# Designing a minibinder against a transposase DDE domain

The target, a transposase DDE domain from Enterobacterales: MNVPLRCPDYSCVSRRAKSVNVSFKTPTRGEIAHLVIDSTGLKVFGEGEWKVKKHGQERRRIWRKLHLAVDSKTHEIICADLSLNNVTDSEAFPGLIRQTHRKIRSAAADGAYDTRLCHDELRRKKISALIPPRKGAGYWPGEYADRNRAVANQRMTGSNARWKWTTDYNRRSIAETAMYRVKQLFGGSLTLA

The starting binder: MKELIELLAKVINERPEDLELIAESEDFPGIYVAEAKNGDIYIFFIEDEEKDEFDVFKFKPEQ

All structures here are models, and every effect on binding is an estimate that no experiment has checked.

## Asparagine in place of Tyr32, tyrosine in place of Phe54, aspartate in place of Val56

Would these binder mutations be considered affinity-maturing? No, they are predicted to erode affinity, and the starting design remains the incumbent. All three lie in strands, where Phe54 grazed the target's Arg16, Val56 grazed its Val22, and Tyr32 had no lasting contact. The candidate cannot be placed reliably, so its contacts offer no explanation. Asparagine and aspartate favor strands poorly, which may contribute.

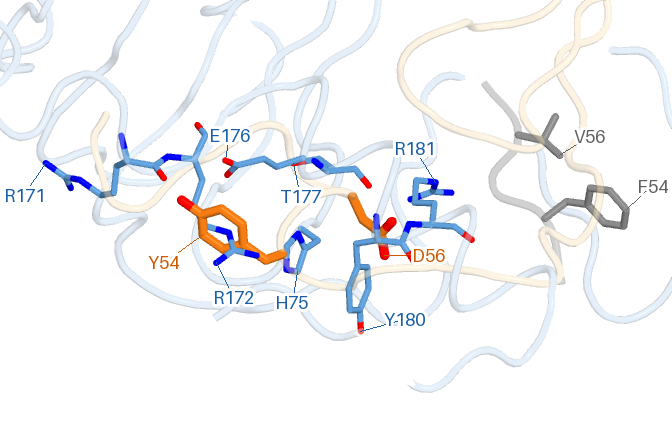
Tyrosine in place of Phe54 and aspartate in place of Val56, overlaid on the earlier pose near the target's Arg171, Tyr180 and Arg181, with old side chains gray, new ones orange and target residues blue. In every panel, a dashed line is a polar contact in that particular model; the description keeps to bonds found in a majority of the models.

## Arginine in place of Pro29, isoleucine in place of Phe45

Would this candidate bind better or worse than the incumbent? Neither; the prediction is about the same. In the binder's third strand, Phe45 touched the target's Leu66, Leu68 and Ile77, whereas the smaller isoleucine reaches only Ile77. New contacts may compensate, including one from loop residue Arg29 to the target's Phe186.

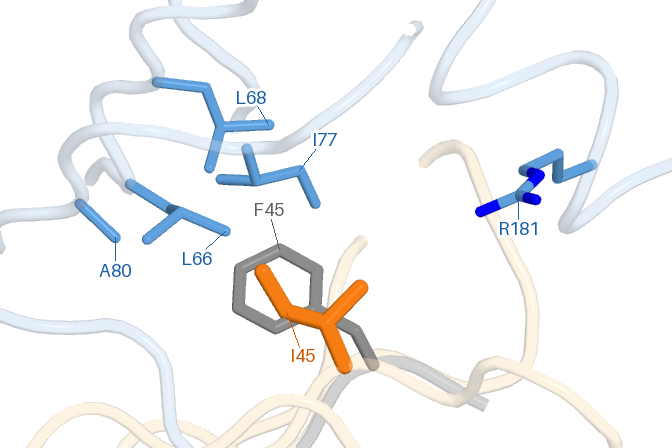
Isoleucine in place of Phe45, with the target's Leu66, Leu68 and Ile77.

## Glycine in place of Glu26, valine in place of Phe28

Would these loop mutations make binding weaker or stronger? Probably neither; the models put it roughly level. Glycine loses Glu26's packing but keeps its hydrogen bond to the target's Gly41, which needs only backbone. Valine trades Phe28's contacts with the target's Thr40, Leu68, Ala175 and Ala178 for Met179 and Lys183.

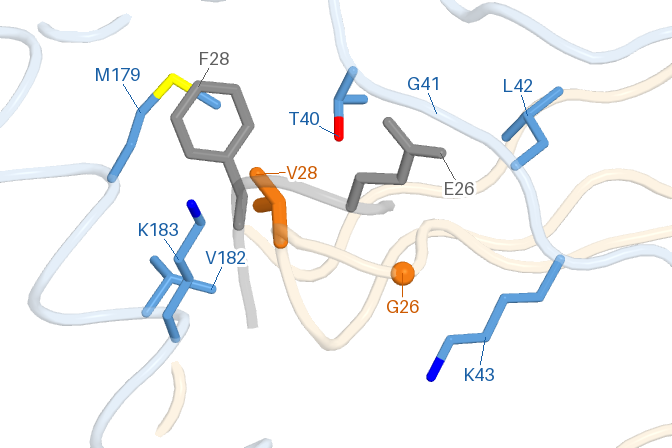
Glycine in place of Glu26 and valine in place of Phe28, with the target's Gly41, Met179 and Lys183.

## Methionine in place of Glu24, phenylalanine in place of Ile46, leucine in place of Lys58

Would these strand mutations be a step backward? No, the prediction is more like standing still. Met24 preserves glutamate's backbone bond to the target's Lys43 and its contact with the target's Phe45. Positions 46 and 58, previously unengaged, now meet the target's Leu185 and faintly its Cys12, without evident benefit.

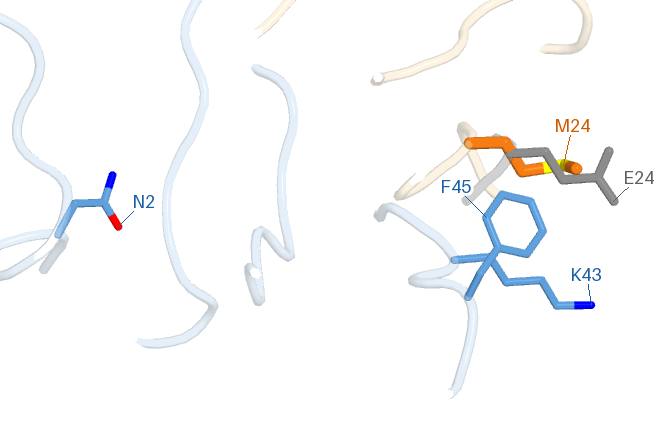
Methionine in place of Glu24, with the target's Lys43 and Phe45.

## Aspartate in place of Glu24, arginine in place of Lys51

How would you describe their impact on binding? Negligible, the models suggest. Asp24 also retains the contacts with the target's Lys43 and Phe45, so backbone pairing seems to matter more here than side-chain identity. In the binder's fourth strand, Arg51 loses lysine's backbone hydrogen bond to the target's Arg16.

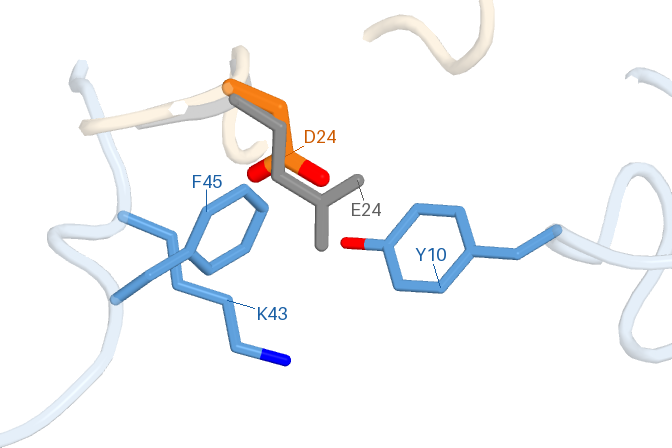
Aspartate in place of Glu24, with the target's Lys43 and Phe45 and the old binder overlaid on the new pose.

## Phenylalanine in place of Glu20

Would this mutation mature affinity? No, predicted affinity stays flat. Glu20, in the binder's first strand, only brushed the target's Glu49, and phenylalanine finds no steady partner. A hydrophobic ring presumably adds little without a surface to cover.

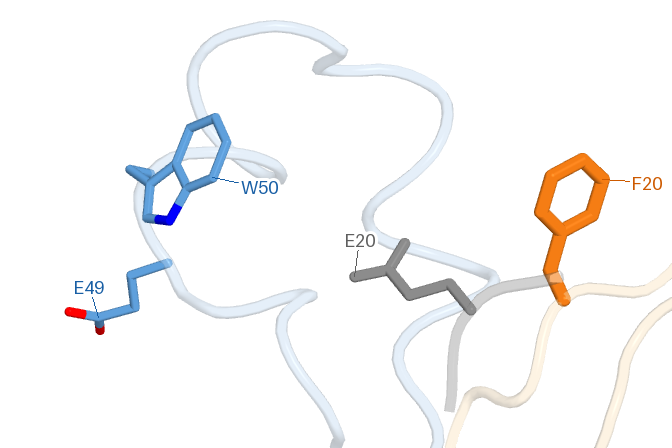
Phenylalanine in place of Glu20, with the target's Glu49 and Trp50.

## Isoleucine in place of Val11, aspartate in place of Glu49

Would this candidate bind better or worse than the incumbent? About the same, by prediction. In the binder's helix, Val11 skimmed the target's Ala17; with the binder repositioned, isoleucine rests against the target's Val22 and Phe24. Loop residue Asp49 gains just a faint contact with the target's Cys7. Extra contacts alone need not improve a design.

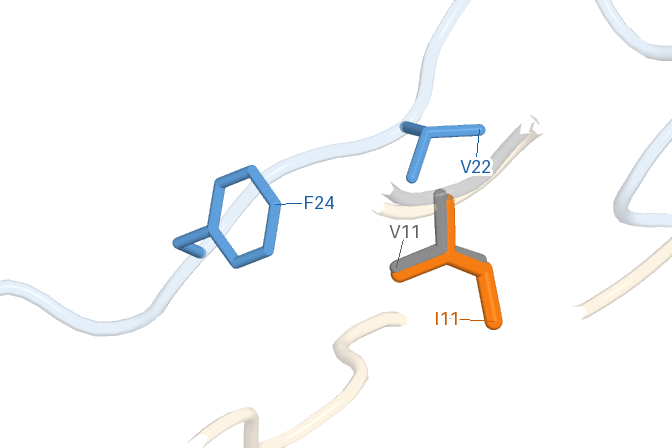
Isoleucine in place of Val11, with the target's Val22 and Phe24 and the old binder overlaid on the new pose.

## Tyrosine in place of Glu20

Would this candidate bind more weakly or more strongly? The expected strength is roughly equal. Like phenylalanine, tyrosine loses the light contact with the target's Glu49 and finds no replacement, even with a hydroxyl available for hydrogen bonding.

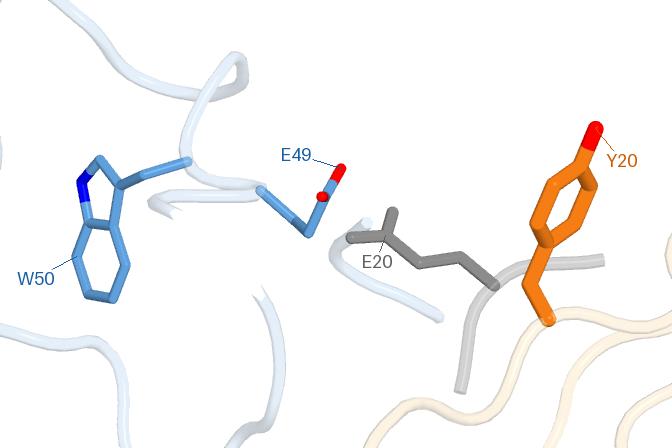
Tyrosine in place of Glu20, with the target's Glu49 and Trp50.

## Isoleucine in place of Glu53

Would this mutation be a step backward? No, it is a predicted step forward, and the candidate becomes the incumbent. This fourth-strand position exchanges a light touch on the target's Arg16 for one on its Ser23 as the binder moves. Such slight contacts do not explain the gain, although a nonpolar side chain comfortable in a strand may suit the new placement.

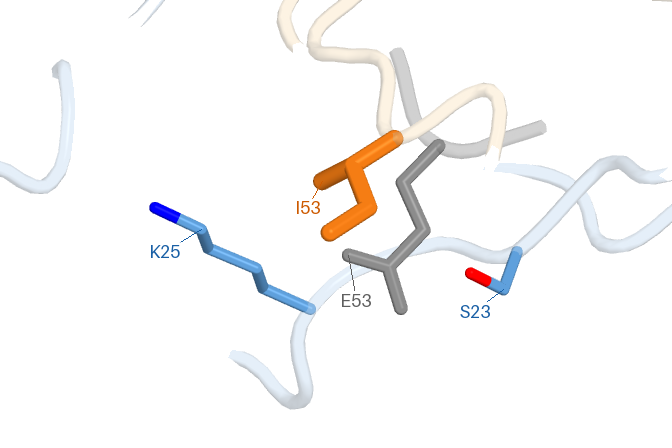
Isoleucine in place of Glu53, with the target's Ser23 and Lys25 and the old binder overlaid on the new pose.

## Valine in place of Lys51, leucine in place of Phe59

What impact would these fourth-strand mutations have? Most likely a negligible one on predicted binding. Position 51 is out of contact before and after. Leu59 meets the target's Ala80 and Leu82 instead of Asp81, but the binder's Val33, Ile43 and Phe45 each lose a hydrophobic contact, perhaps canceling any gain.

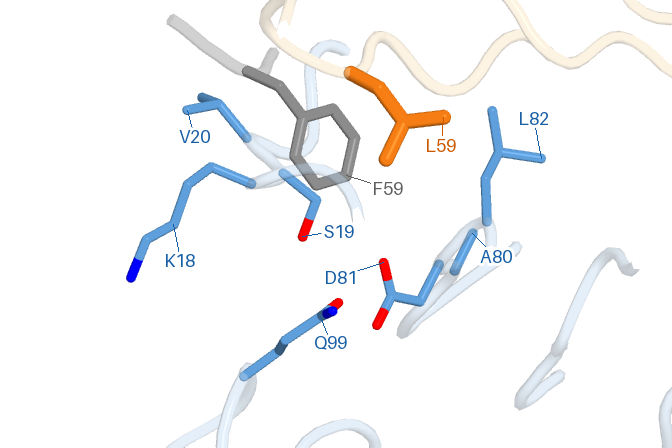
Leucine in place of Phe59, with the target's Ala80, Asp81 and Leu82.

## Leucine in place of Glu26, leucine in place of Glu47, methionine in place of Ile53

Would this combination mature affinity? No, modeled affinity holds steady. Leu26 reproduces glutamate's backbone bond and packing along the target's Gly41 to Lys43. In the binder's strands, Leu47 firms up a faint contact with the target's Arg181, and the longer Met53 reaches its Ser23, Leu185 and Phe186, all without net benefit.

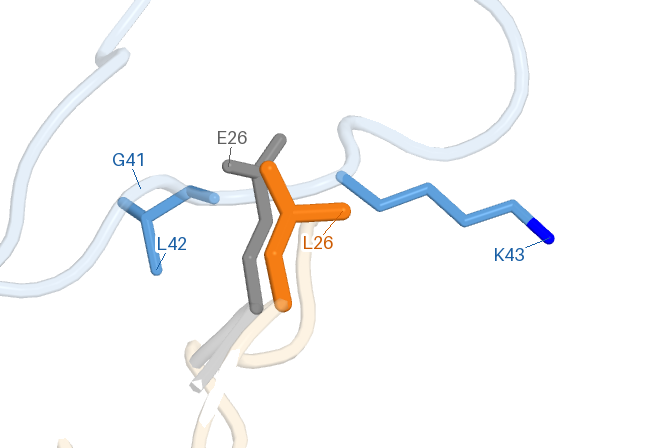
Leucine in place of Glu26, with the target's Gly41, Leu42 and Lys43.

## Glutamate in place of Asp27, tyrosine in place of Phe28, alanine in place of Glu35

Would this candidate bind better or worse than the incumbent? Neither, according to the models. In the loop, Glu27 loses aspartate's hydrogen bond to the target's Thr40. Tyr28 still touches Thr40 but trades the target's Ile174 and Ala175 for Glu176 and Met179. In the second strand, Ala35 gains only a glancing contact with the target's Trp50.

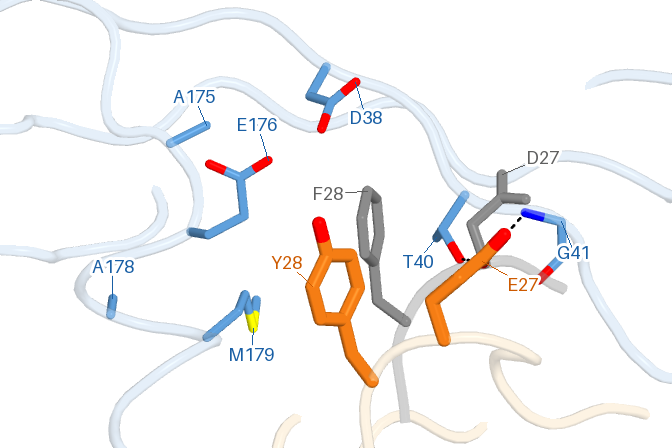
Glutamate in place of Asp27 and tyrosine in place of Phe28, with the target's Thr40, Glu176 and Met179.

## Tyrosine in place of Phe28, valine in place of Ile41, lysine in place of Asp55

Would binding be weaker or stronger? Stronger, most likely, in the models, so this is the new incumbent. Asp55, in the fourth strand, formed a salt bridge with the target's Arg181. Lysine reverses the charge, pairs with the target's Glu76 and hydrogen-bonds to its Ile77 backbone. Next door, the binder's Val56 gains a backbone bond to the target's Val20.

Tyr28 keeps phenylalanine's contacts and adds the target's Ala178, while third-strand Val41 remains peripheral. Better anchoring of the fourth strand is a plausible explanation, but no mutation is tested alone.

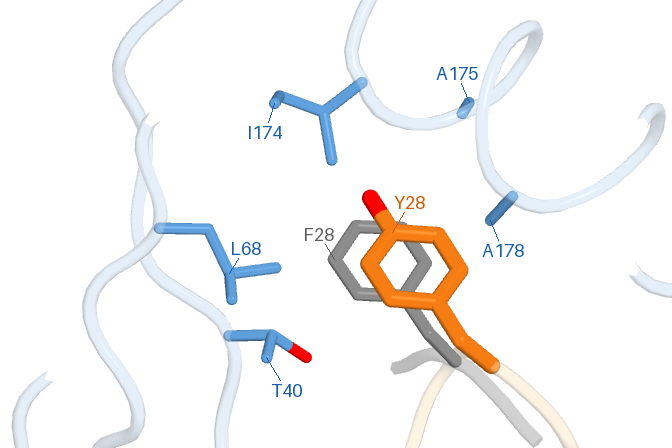
Tyrosine in place of Phe28, with the target's Thr40, Ile174, Ala175 and Ala178.

## Arginine in place of Glu20

Would this mutation set the binder back? No, predicted binding stands still. Glutamate had no steady partner, while arginine lies against the target's Trp50, an aromatic surface suited to a cation. However, the binder shifts and Val56 loses its backbone bond to the target's Val20, possibly offsetting the gain.

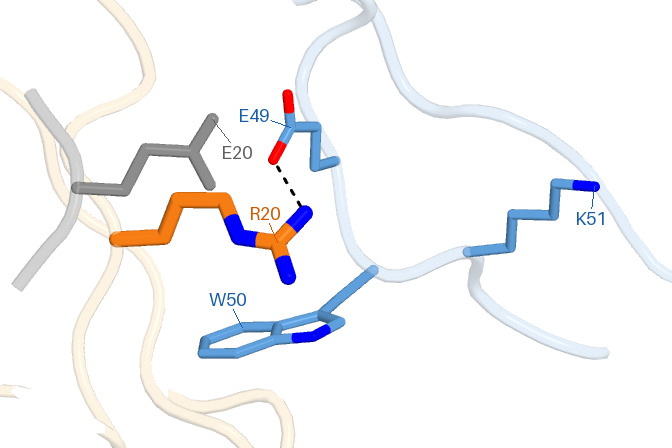
Arginine in place of Glu20, with the target's Glu49, Trp50 and Lys51.

## Glutamate in place of Asp27, tyrosine in place of Phe54

How would you describe this pair's impact? Positive, by prediction, and both are carried forward. Glu27 keeps the hydrogen bond to the target's Thr40 and adds a backbone-mediated one with its Lys183. Tyr54 bonds backbone to backbone with the target's Ser23, where phenylalanine already had a hydrogen bond. The binder's Ser25 loses its bond to Thr40. Both mutations appeared in earlier candidates that brought no gain, so context seems to matter.

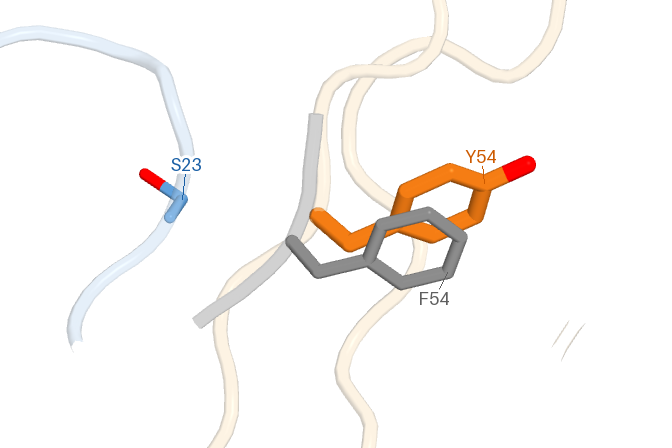
Tyrosine in place of Phe54, with the target's Ser23.

## Alanine in place of Ser25, threonine in place of Ile46

Would these strand mutations mature affinity? Yes, computed affinity improves, giving a new incumbent. Ala25 retains serine's light contacts with the target's Thr40 to Leu42 and also brushes its Leu66. Shedding a hydroxyl that no longer bonds to the target may suit this partly nonpolar spot. Thr46 gives up isoleucine's contact with the target's Phe186, and in the adjusted pose the binder's Glu24 forms a salt bridge with the target's Lys43. Either mutation could be responsible.

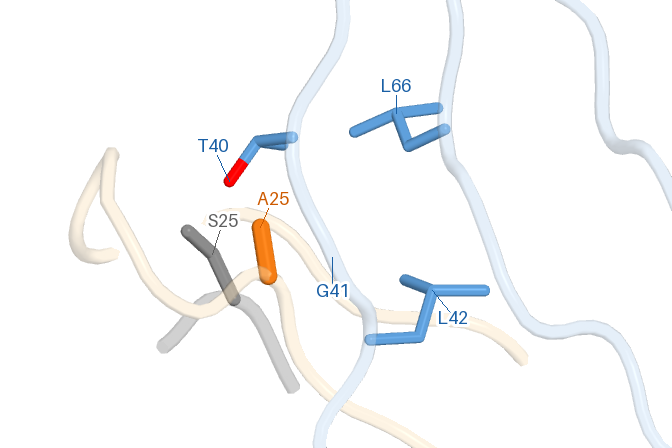
Alanine in place of Ser25, with the target's Thr40, Gly41, Leu42 and Leu66.

## Isoleucine in place of Ala25, glutamate in place of Lys58, aspartate in place of Lys60

Would this candidate bind better or worse than the incumbent? Far worse, the models predict. Ile25 presses against the target's Thr40 and Leu66, and its bulk may displace its neighbors: Glu24 loses its salt bridge and Glu27 its hold on Thr40. Glu58 gains a salt bridge to the target's Lys18 but loses lysine's backbone bond to that residue. Loop residue Asp60 only skims the target's Arg15 and Arg16. Matching charges does not rescue the combination.

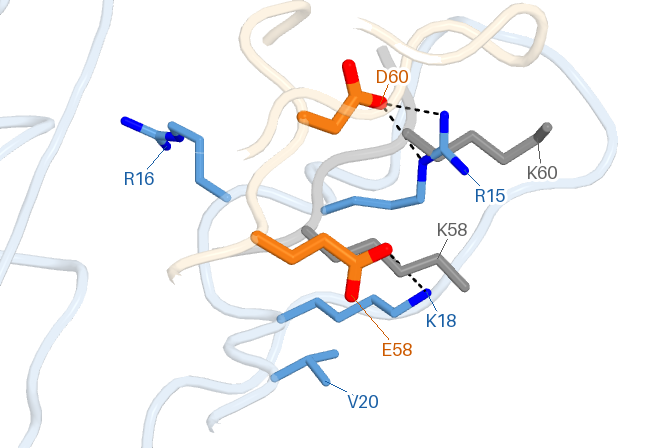
Glutamate in place of Lys58 and aspartate in place of Lys60, with the target's Arg15, Arg16 and Lys18.

## Isoleucine in place of Thr46, tyrosine in place of Phe59, alanine in place of Pro61

Would binding be weaker or stronger? Weaker is the prediction, so the incumbent stays. Ile46, like threonine, has no steady contact. Tyr59 gains a hydrogen bond to the target's Ala80 backbone but leaves its Ala17 and Asp81. In the terminal loop, alanine loses proline's packing against the target's Arg61 and Trp63, and the binder's Glu62 loses its backbone bond to Arg61. A loosened tail may contribute, as may the loss of Glu24's salt bridge.

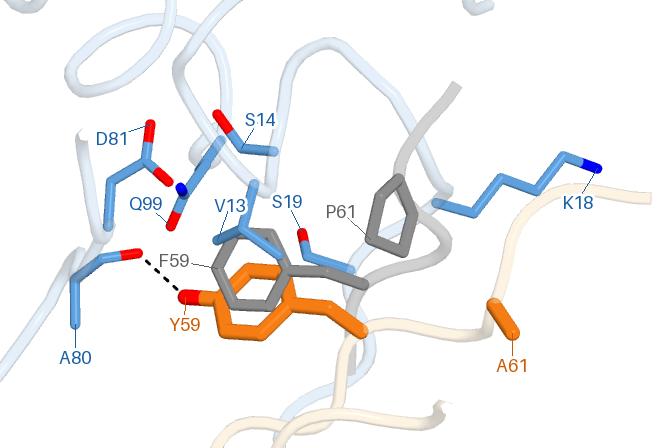
Tyrosine in place of Phe59 and alanine in place of Pro61, with the target's Val13, Ser14, Ser19 and Ala80.

## What this target wants from a binder

The best design carries Ala25, Glu27, Tyr28, Val41, Thr46, Ile53, Tyr54 and Lys55. It is predicted to bind far better than the start, with a confidently modeled interface.

Its sequence: MKELIELLAKVINERPEDLELIAEAEEYPGIYVAEAKNGDVYIFFTEDEEKDIYKVFKFKPEQ

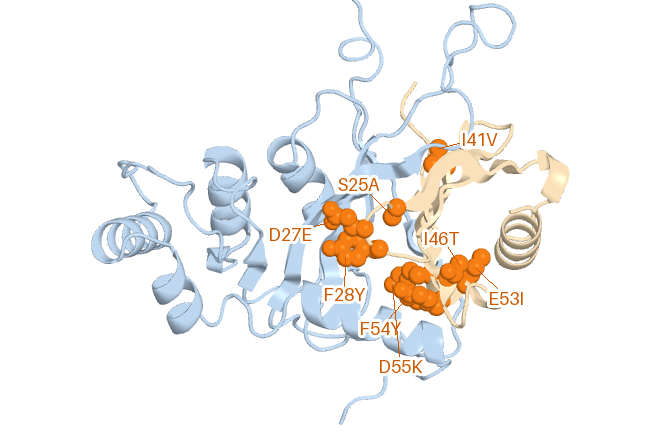
The final complex, with the target pale blue, the binder pale orange and side chains that differ from the start as orange spheres.

The predictions favor backbone pairing along two edges. Binder residues 22, 24 and 26 bond to the target's Phe45, Lys43 and Gly41, with varied side chains tolerated at 24 and 26. The binder's Val56 and Lys58 pair with the target's Val20 and Lys18.

Between these edges, the models favor hydrophobic side chains. The binder's Ile31, Val33, Ile43, Phe45 and Phe57 cover a surface that includes the target's Leu42, Leu66, Leu68, Ile77, Ala80 and Leu82. Around it, they favor a small residue at binder position 25, a nonpolar one at 53, Lys55 facing the target's Glu76, and Tyr28, which finally hydrogen-bonds to the target's Asp38. The binder's Phe59 and Pro61 appear worth keeping.

The predictions argue against bulk at position 25, aspartate at 56 and trading backbone bonds for salt bridges, though each warning comes from combined mutations. Adding hydrophobic groups at peripheral sites such as position 20 brings no predicted reward.